# Nanobody design against the KH domain of Lachancea thermotolerans heterogeneous nuclear rnp K-like protein 2

Target sequence: IGNLRLIVSNSQVSSIIGTQGSRIKSLIEKHGVKVVASKNFLPDSQDRVVEIQGFPGAIASCLVDI

Starting nanobody, numbered sequentially along the chain: DVQLVESGGGLVQAGGSLRVSCAASGRTIDDYDMGWFRQAPGKEREFVAAITSEFDVIYYADSVKGRFTISRDSAKNTVYLQMNSLKPEDTAVYYCAANPDTIVLGPPEPSDYDYWGQGTQVTVSS

This is the structural model for those sequences.
Amino acid sequence: IGNLRLIVSNSQVSSIIGTQGSRIKSLIEKHGVKVVASKNFLPDSQDRVVEIQGFPGAIASCLVDI
Amino acid sequence: DVQLVESGGGLVQAGGSLRVSCAASGRTIDDYDMGWFRQAPGKEREFVAAITSEFDVIYYADSVKGRFTISRDSAKNTVYLQMNSLKPEDTAVYYCAANPDTIVLGPPEPSDYDYWGQGTQVTVSS
């Protein structure tokens, strides 16, 4: 089980999530990963930490689709 | 920091409806991912429904999709679970839970939540 952390702008997080979470739910189901976003922005930014957990191959596949 | 109190449980006939409520105090629910879990006798606590603090992402367990609806009322600082088409299999103690730190975008698990209510009993008779 791997754990990958990304720094992603808030607008990019919204795009990954999609309307009512439709896109993120599809990504999670397709690749079998867990995704978590920080509630707090990084200092002086509109960026969040997004964490993807799963088998390394699954994380890689998920990143390609993102 | 936040205290959660569930209410609205009771005895209901199969096919009926019931709404359980989770009233929060101490902090606004707008800052928390909120979830409902349930535990039947002899079983582990299982996920029912969840709503994220941001982005309006809602999850339901497959067993309740189309029958249950989670919602929040920020003015009353309360989260609701509307349960329709109830089945005897829905009999359980229903727990409200809150997560202050992260937005869980995958399937929620009990370990994702830091704060829990005492539970409210829902019994569905056949």

All structures and binding outcomes here are computed predictions, and none has been measured.

## 1. Pro100Leu and Asp101Arg

In the binder's CDR3, Pro100 grazes target Lys39 and Asp101 makes a backbone-to-backbone hydrogen bond with it. This mutant is predicted to improve binding and becomes the working design. Leu100 and Arg101 keep the same contacts, which leaves the gain unexplained.

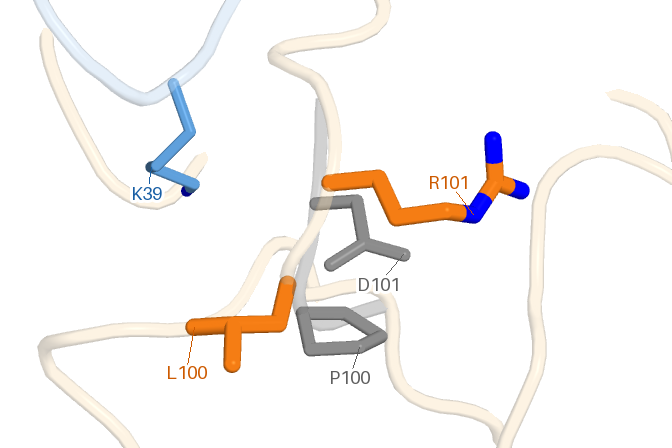
Pro100Leu and Asp101Arg beside target Lys39, with old side chains gray, new ones orange and target residues blue. In every panel, a dashed line is a polar contact in that particular model; the text goes by what most predictions agree on, which may be fewer bonds.

## 2. Phe55Gly and Gly106Arg

Binder Phe55, in CDR2, rests against target Val13, Ser14, Ile17 and Arg48, while binder Gly106 pairs with the backbone of target Val35. Predicted binding after these substitutions is far weaker. The mutant cannot be placed reliably. Removing the ring probably uncovers a hydrophobic patch, and arginine may also crowd the backbone pairing.

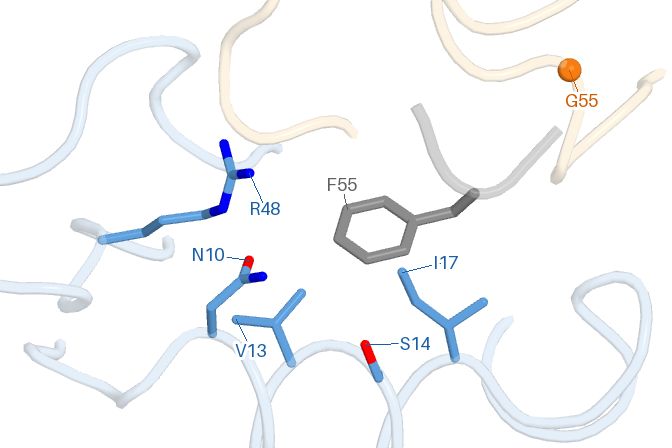
Phe55Gly, overlaid on the earlier pose, near target Val13, Ser14, Ile17 and Arg48.

## 3. Asn99Asp and Leu105Gly

In CDR3, Asn99 brushes target Lys39. Binder Leu105 nestles against target Ile17, Ile24 and Val35 and bonds to the Val35 backbone. The pair greatly weakens predicted affinity. Asp99 stays marginal, Gly105 keeps only the backbone bond, and neighbouring Gly106 loses its own. The likely cost is an emptied hydrophobic pocket between the target's helices and strand.

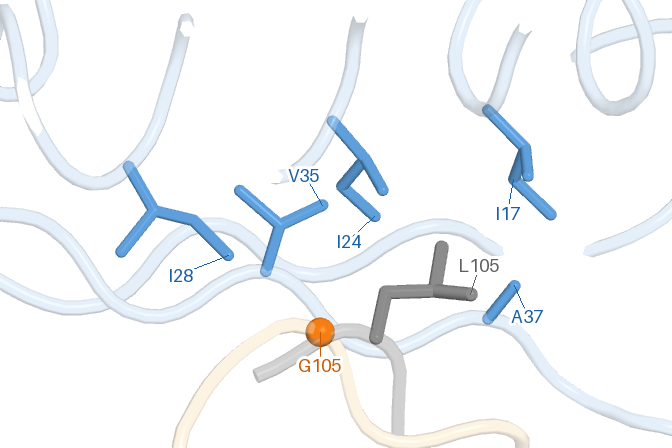
Leu105Gly among target Ile17, Ile24, Ile28, Val35 and Ala37.

## 4. Pro107Leu and Asp112Ser

Both CDR3 residues meet target Lys34, Pro107 by packing and Asp112 through a salt bridge. Incorporating these substitutions is expected to reduce affinity sharply. Neither new residue holds a lasting contact, and binder Gly106 lets go of target Val35. Losing the charge pair, proline's rigidity or both may loosen this end of the loop.

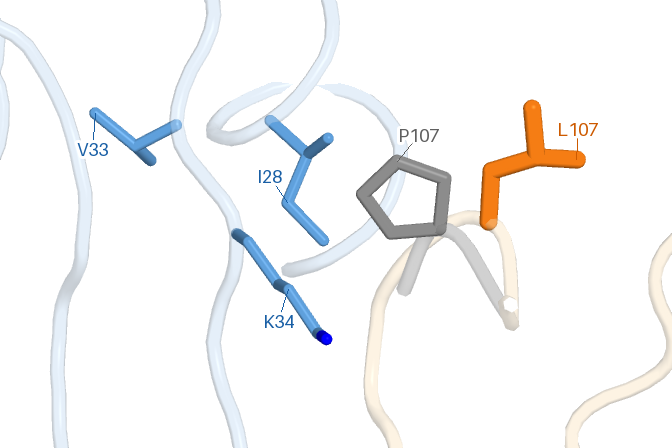
Pro107Leu near target Ile28, Val33 and Lys34.

## 5. Leu105Ile and Glu109Tyr

Binder Leu105 occupies the pocket formed by target Ile17, Ile24 and Val35, and binder Glu109 forms a salt bridge with target Lys34. The modelled effect on binding is to reduce it. Ile105 keeps the pocket contacts and adds target Ile28, but Tyr109 only skims Lys34, and binder Gly106 and Pro107 lose their holds on the strand. The missing charge or isoleucine's branching close to the backbone could be responsible.

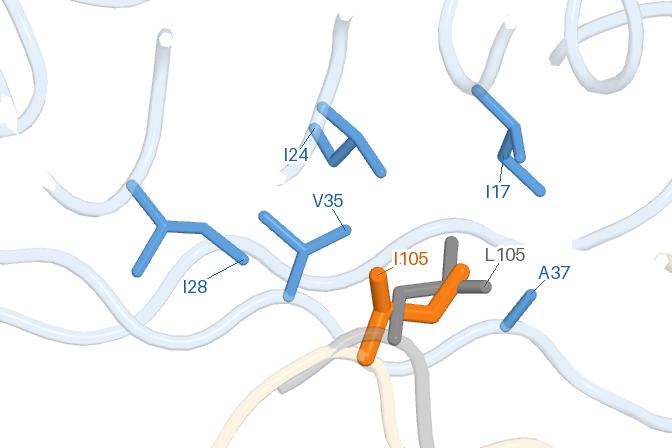
Leu105Ile among target Ile17, Ile24, Ile28, Val35 and Ala37.

## 6. Thr102Tyr and Leu105Ser

In CDR3, Thr102 lightly touches target Val36, Ala37 and Lys39, while Leu105 sits in the hydrophobic pocket. Computed binding after the change is much weaker. Tyr102 settles against target Val36, and Ser105 retains target Ile24 and Val35 but no longer reaches Ile17. A small polar side chain probably fills this pocket poorly, though the tyrosine may share the blame.

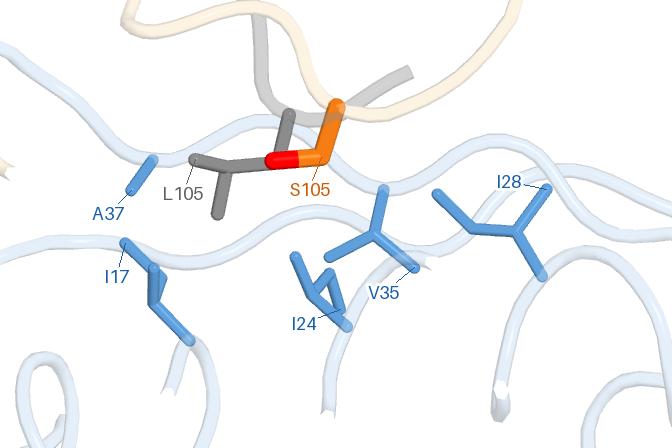
Leu105Ser among target Ile17, Ile24, Ile28, Val35 and Ala37.

## 7. Asp33Arg and Ile103Met

Binder Asp33, in CDR1, forms a salt bridge with target Lys39. Binder Ile103 leans on that lysine and pairs with the backbone of target Ala37. These substitutions severely weaken predicted affinity. No dependable binding geometry emerges. Turning attraction to Lys39 into repulsion is a plausible cause, although methionine's effect cannot be separated.

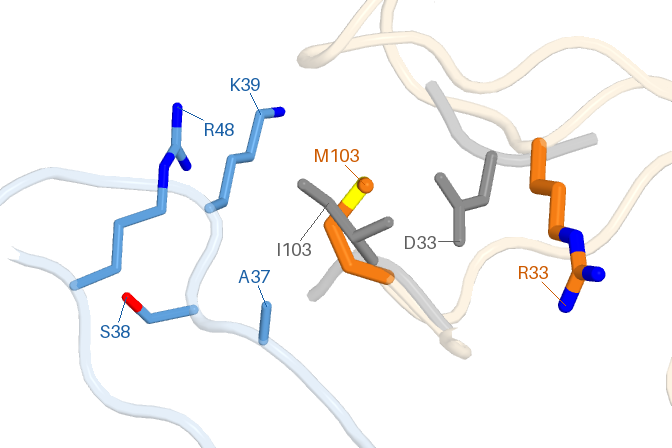
Asp33Arg and Ile103Met near target Ala37, Ser38, Lys39 and Arg48.

## 8. Phe55Gly and Pro107Gly

Binder Phe55 covers target Val13, Ser14, Ile17 and Arg48, and binder Pro107 lies against target Lys34. Introducing both glycines is expected to reduce affinity greatly. The mutant's position on the target is uncertain. As in mutant 2, losing the aromatic ring is a likely factor, perhaps compounded here by a floppier CDR3.

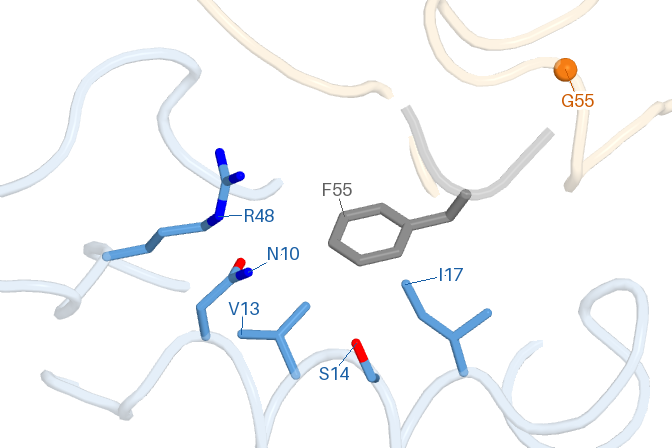
Phe55Gly, superimposed on the earlier pose, near target Val13, Ser14, Ile17 and Arg48.

## 9. Ser53Lys and Val104Ala

Ser53 in CDR2 hydrogen-bonds to target Lys39, and Val104 in CDR3 rests on target Val36. What this mutant does to predicted binding is reduce it steeply. The model finds no trustworthy arrangement. Lysine would bring a like charge toward target Lys39, and alanine would cover less of the strand, so either could contribute.

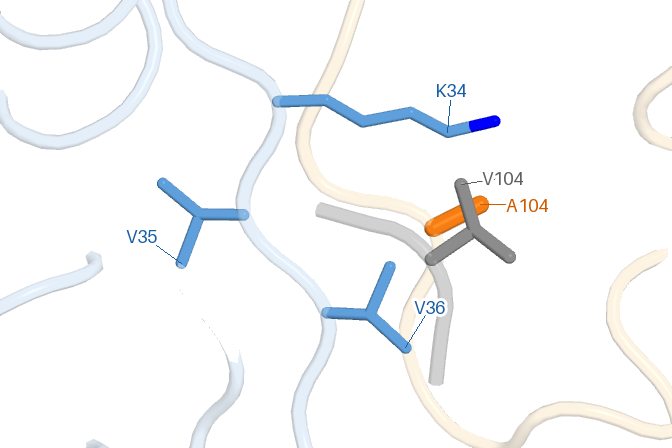
Val104Ala beside target Lys34, Val35 and Val36.

## 10. Asp31Leu and Val57Leu

Asp31 in CDR1 has a backbone hydrogen bond with target Lys39, and Val57 in CDR2 sits against target Gly21. Predicted binding after these substitutions is stronger, and both enter the working design. Leu31 only grazes Lys39, while the longer Leu57 reaches target Ile17. That hydrophobic contact may explain the gain, which comes even though binder Gly106, Pro107 and Glu109 lose their contacts with target Val35 and Lys34.

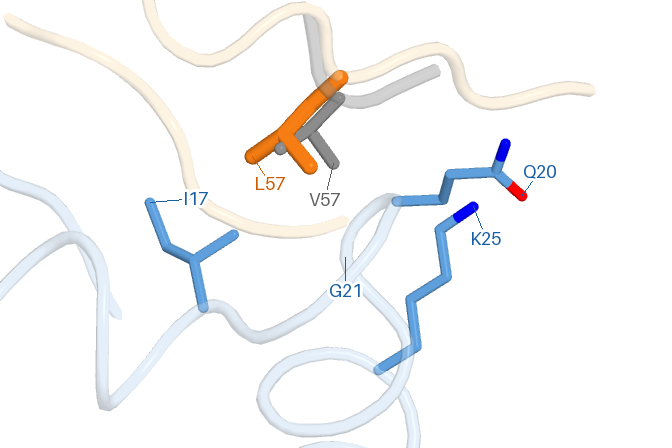
Val57Leu near target Ile17, Gln20, Gly21 and Lys25.

## 11. Leu31Asp, Tyr59Gly and Thr102Asp

Binder Leu31 skims target Lys39, Tyr59 in CDR2 lies against target Lys25, and binder Thr102 brushes target Val36, Ala37 and Lys39. Together the substitutions weaken modelled affinity. Asp31 regains its backbone bond and Asp102 remains peripheral, but Gly59 loses touch with the target, and binder Leu57 shifts from target Ile17 to Ile24. A ring against the aliphatic stem of Lys25 may help seat CDR2.

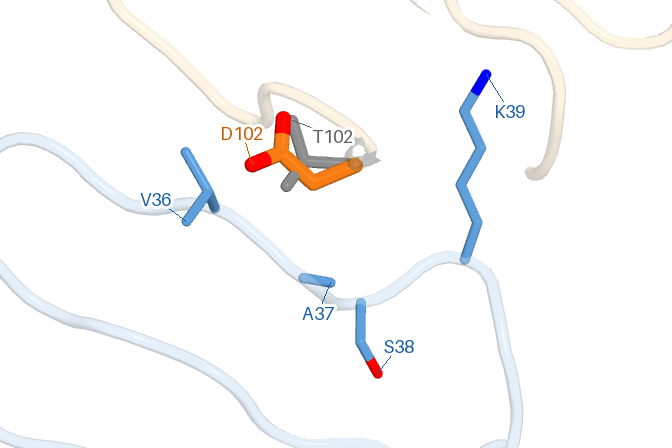
Thr102Asp beside target Val36, Ala37, Ser38 and Lys39.

## 12. Leu57Ser and Asn99Asp

Binder Leu57 contacts target Ile17, and binder Asn99 sits at the fringe of target Lys39. Incorporating this pair is predicted to reduce affinity substantially. The complex has no well-defined geometry. Serine probably cannot replace leucine's hydrophobic contact, but Asp99, also present in mutant 3, may be harmful too.

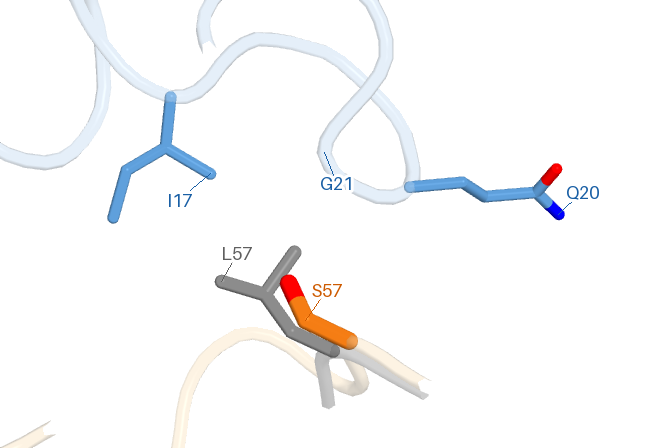
Leu57Ser near target Ile17, Gln20 and Gly21.

## 13. Leu100Thr and Leu105Asp

In CDR3, Leu100 makes glancing contact with target Lys39, while Leu105 lies against target Ile17, Ile24 and Val35. The expected effect on binding is a large reduction. The mutant cannot be docked with confidence. Burying a carboxylate among hydrophobic side chains is costly, making Asp105 the likelier cause.

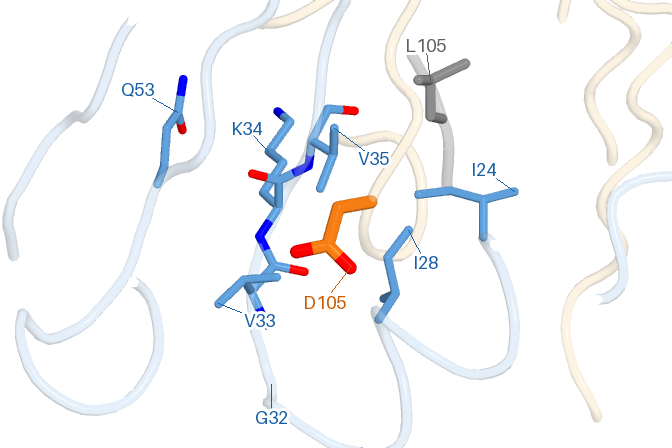
Leu105Asp, overlaid on the earlier pose, near target Ile24, Ile28, Val33, Lys34 and Val35.

## 14. Leu31Asp, Phe55His and Leu100Ile

Binder Leu31 and Leu100 both brush target Lys39, and binder Phe55 spans target Val13, Ser14, Ile17 and Arg48. Computed binding after these substitutions is weaker. Asp31 recovers its backbone bond and Ile100 stays marginal. His55 keeps target Ser14 and Ile17 but loses Val13 and Arg48, suggesting that a smaller, more polar ring covers this patch less well.

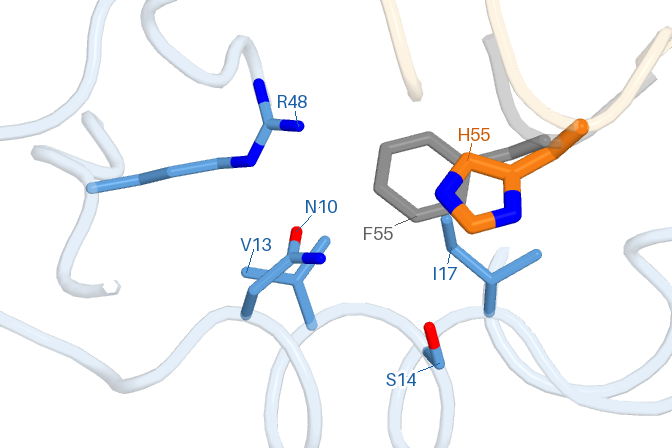
Phe55His near target Val13, Ser14, Ile17 and Arg48.

## 15. Tyr59Phe, Leu105Phe and Pro108His

Binder Tyr59 rests on target Lys25, binder Leu105 occupies the pocket at target Ile17, Ile24 and Val35, and Pro108 in CDR3 has no persistent contact. The combination greatly improves predicted affinity and becomes the working design.

Phe59 keeps its contact without the hydroxyl, and His108 stays clear of the target. Phe105 retains the leucine's contacts and extends to target Val36 and Ala37. Binder Gly106 pairs with target Val35 again, and binder Leu57 adds target Gln20. Fuller occupation of the pocket is an appealing explanation, although no mutant tests Phe105 alone.

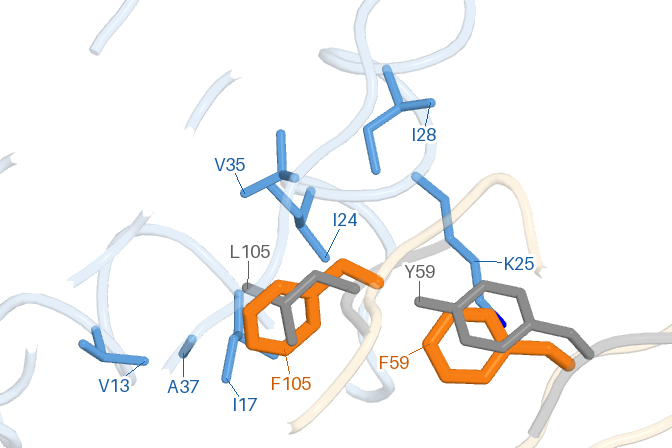
Leu105Phe and Tyr59Phe near target Ile17, Ile24, Lys25, Val35 and Ala37.

## 16. Ser53Ile, Ile103Lys and Pro107Lys

Binder Ser53 hydrogen-bonds to target Lys39, and binder Ile103 pairs with the backbone of target Ala37. Binder Pro107 has both packing and a backbone hydrogen bond with target Lys34. Incorporating these substitutions is expected to reduce affinity heavily.

Ile53 makes no lasting contact, Lys107 keeps only the backbone bond, and Lys103 preserves its pairing but places a positive charge beside target Lys39. Binder Glu54 also loses its salt bridge to target Arg48. Repulsion and lost polar contacts probably add up.

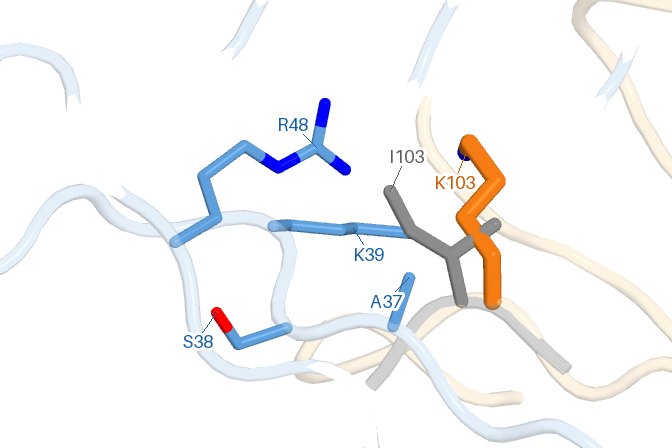
Ile103Lys near target Ala37, Ser38, Lys39 and Arg48.

## 17. Phe55Trp and Val104Met

Binder Phe55 lies across target Val13, Ser14, Ile17 and Arg48, and binder Val104 touches target Val36. What this mutant does to modelled binding is reduce it greatly. Trp55 reaches the same residues, now hydrogen-bonding to Ser14, and Met104 still meets Val36. Binder Asp33 loses its packing against target Lys39, and binder Pro107 its bond to target Lys34. The extra bulk may unsettle the fit, but the contacts do not account well for so large a drop.

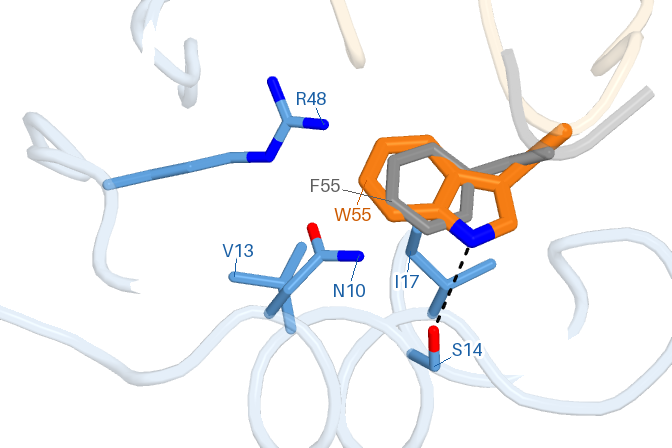
Phe55Trp near target Val13, Ser14, Ile17 and Arg48.

## The resulting design

Mutant 15 is the best overall, with a confidently modelled interface and far stronger predicted binding than the start. It carries Asp31Leu, Val57Leu, Tyr59Phe, Pro100Leu, Asp101Arg, Leu105Phe and Pro108His.

Final sequence: DVQLVESGGGLVQAGGSLRVSCAASGRTIDLYDMGWFRQAPGKEREFVAAITSEFDLIFYADSVKGRFTISRDSAKNTVYLQMNSLKPEDTAVYYCAANLRTIVFGPHEPSDYDYWGQGTQVTVSS

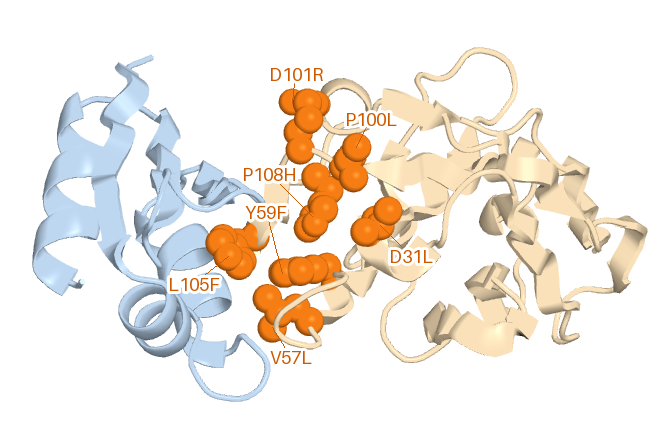
The whole final complex, with the target pale blue, the binder pale orange and side chains that differ from the start as orange spheres.

## What this target wants from a binder

The predictions favor a CDR3 that runs along the target's exposed strand, with binder Arg101, Ile103, Phe105 and Gly106 pairing through their backbones with target Lys39, Ala37 and Val35. Binder position 105 appears to need a large hydrophobic side chain, preferably phenylalanine, for the pocket beside target Ile17 and Ile24. Valine at binder position 104 suits target Val36.

In CDR2, they favor phenylalanine at 55 across target Val13, Ser14, Ile17 and Arg48, leucine at 57 against target Ile17, and an aromatic ring at 59 against target Lys25. Around this core, the target's basic residues take acidic or polar partners: binder Asp33 and Ser53 for Lys39, Glu54 for Arg48, and Glu109 and Asp112 for Lys34, alongside binder Pro107.

Because substitutions always come in groups, individual preferences remain inferences. With that limit, the predictions argue against small or charged residues at binder position 105, shrinking 57 or 59, and replacing Phe55 or Pro107. They also argue against positive charge at 33, 53 or 103 near target Lys39, although binder Arg101, which meets that lysine through its backbone, is tolerated.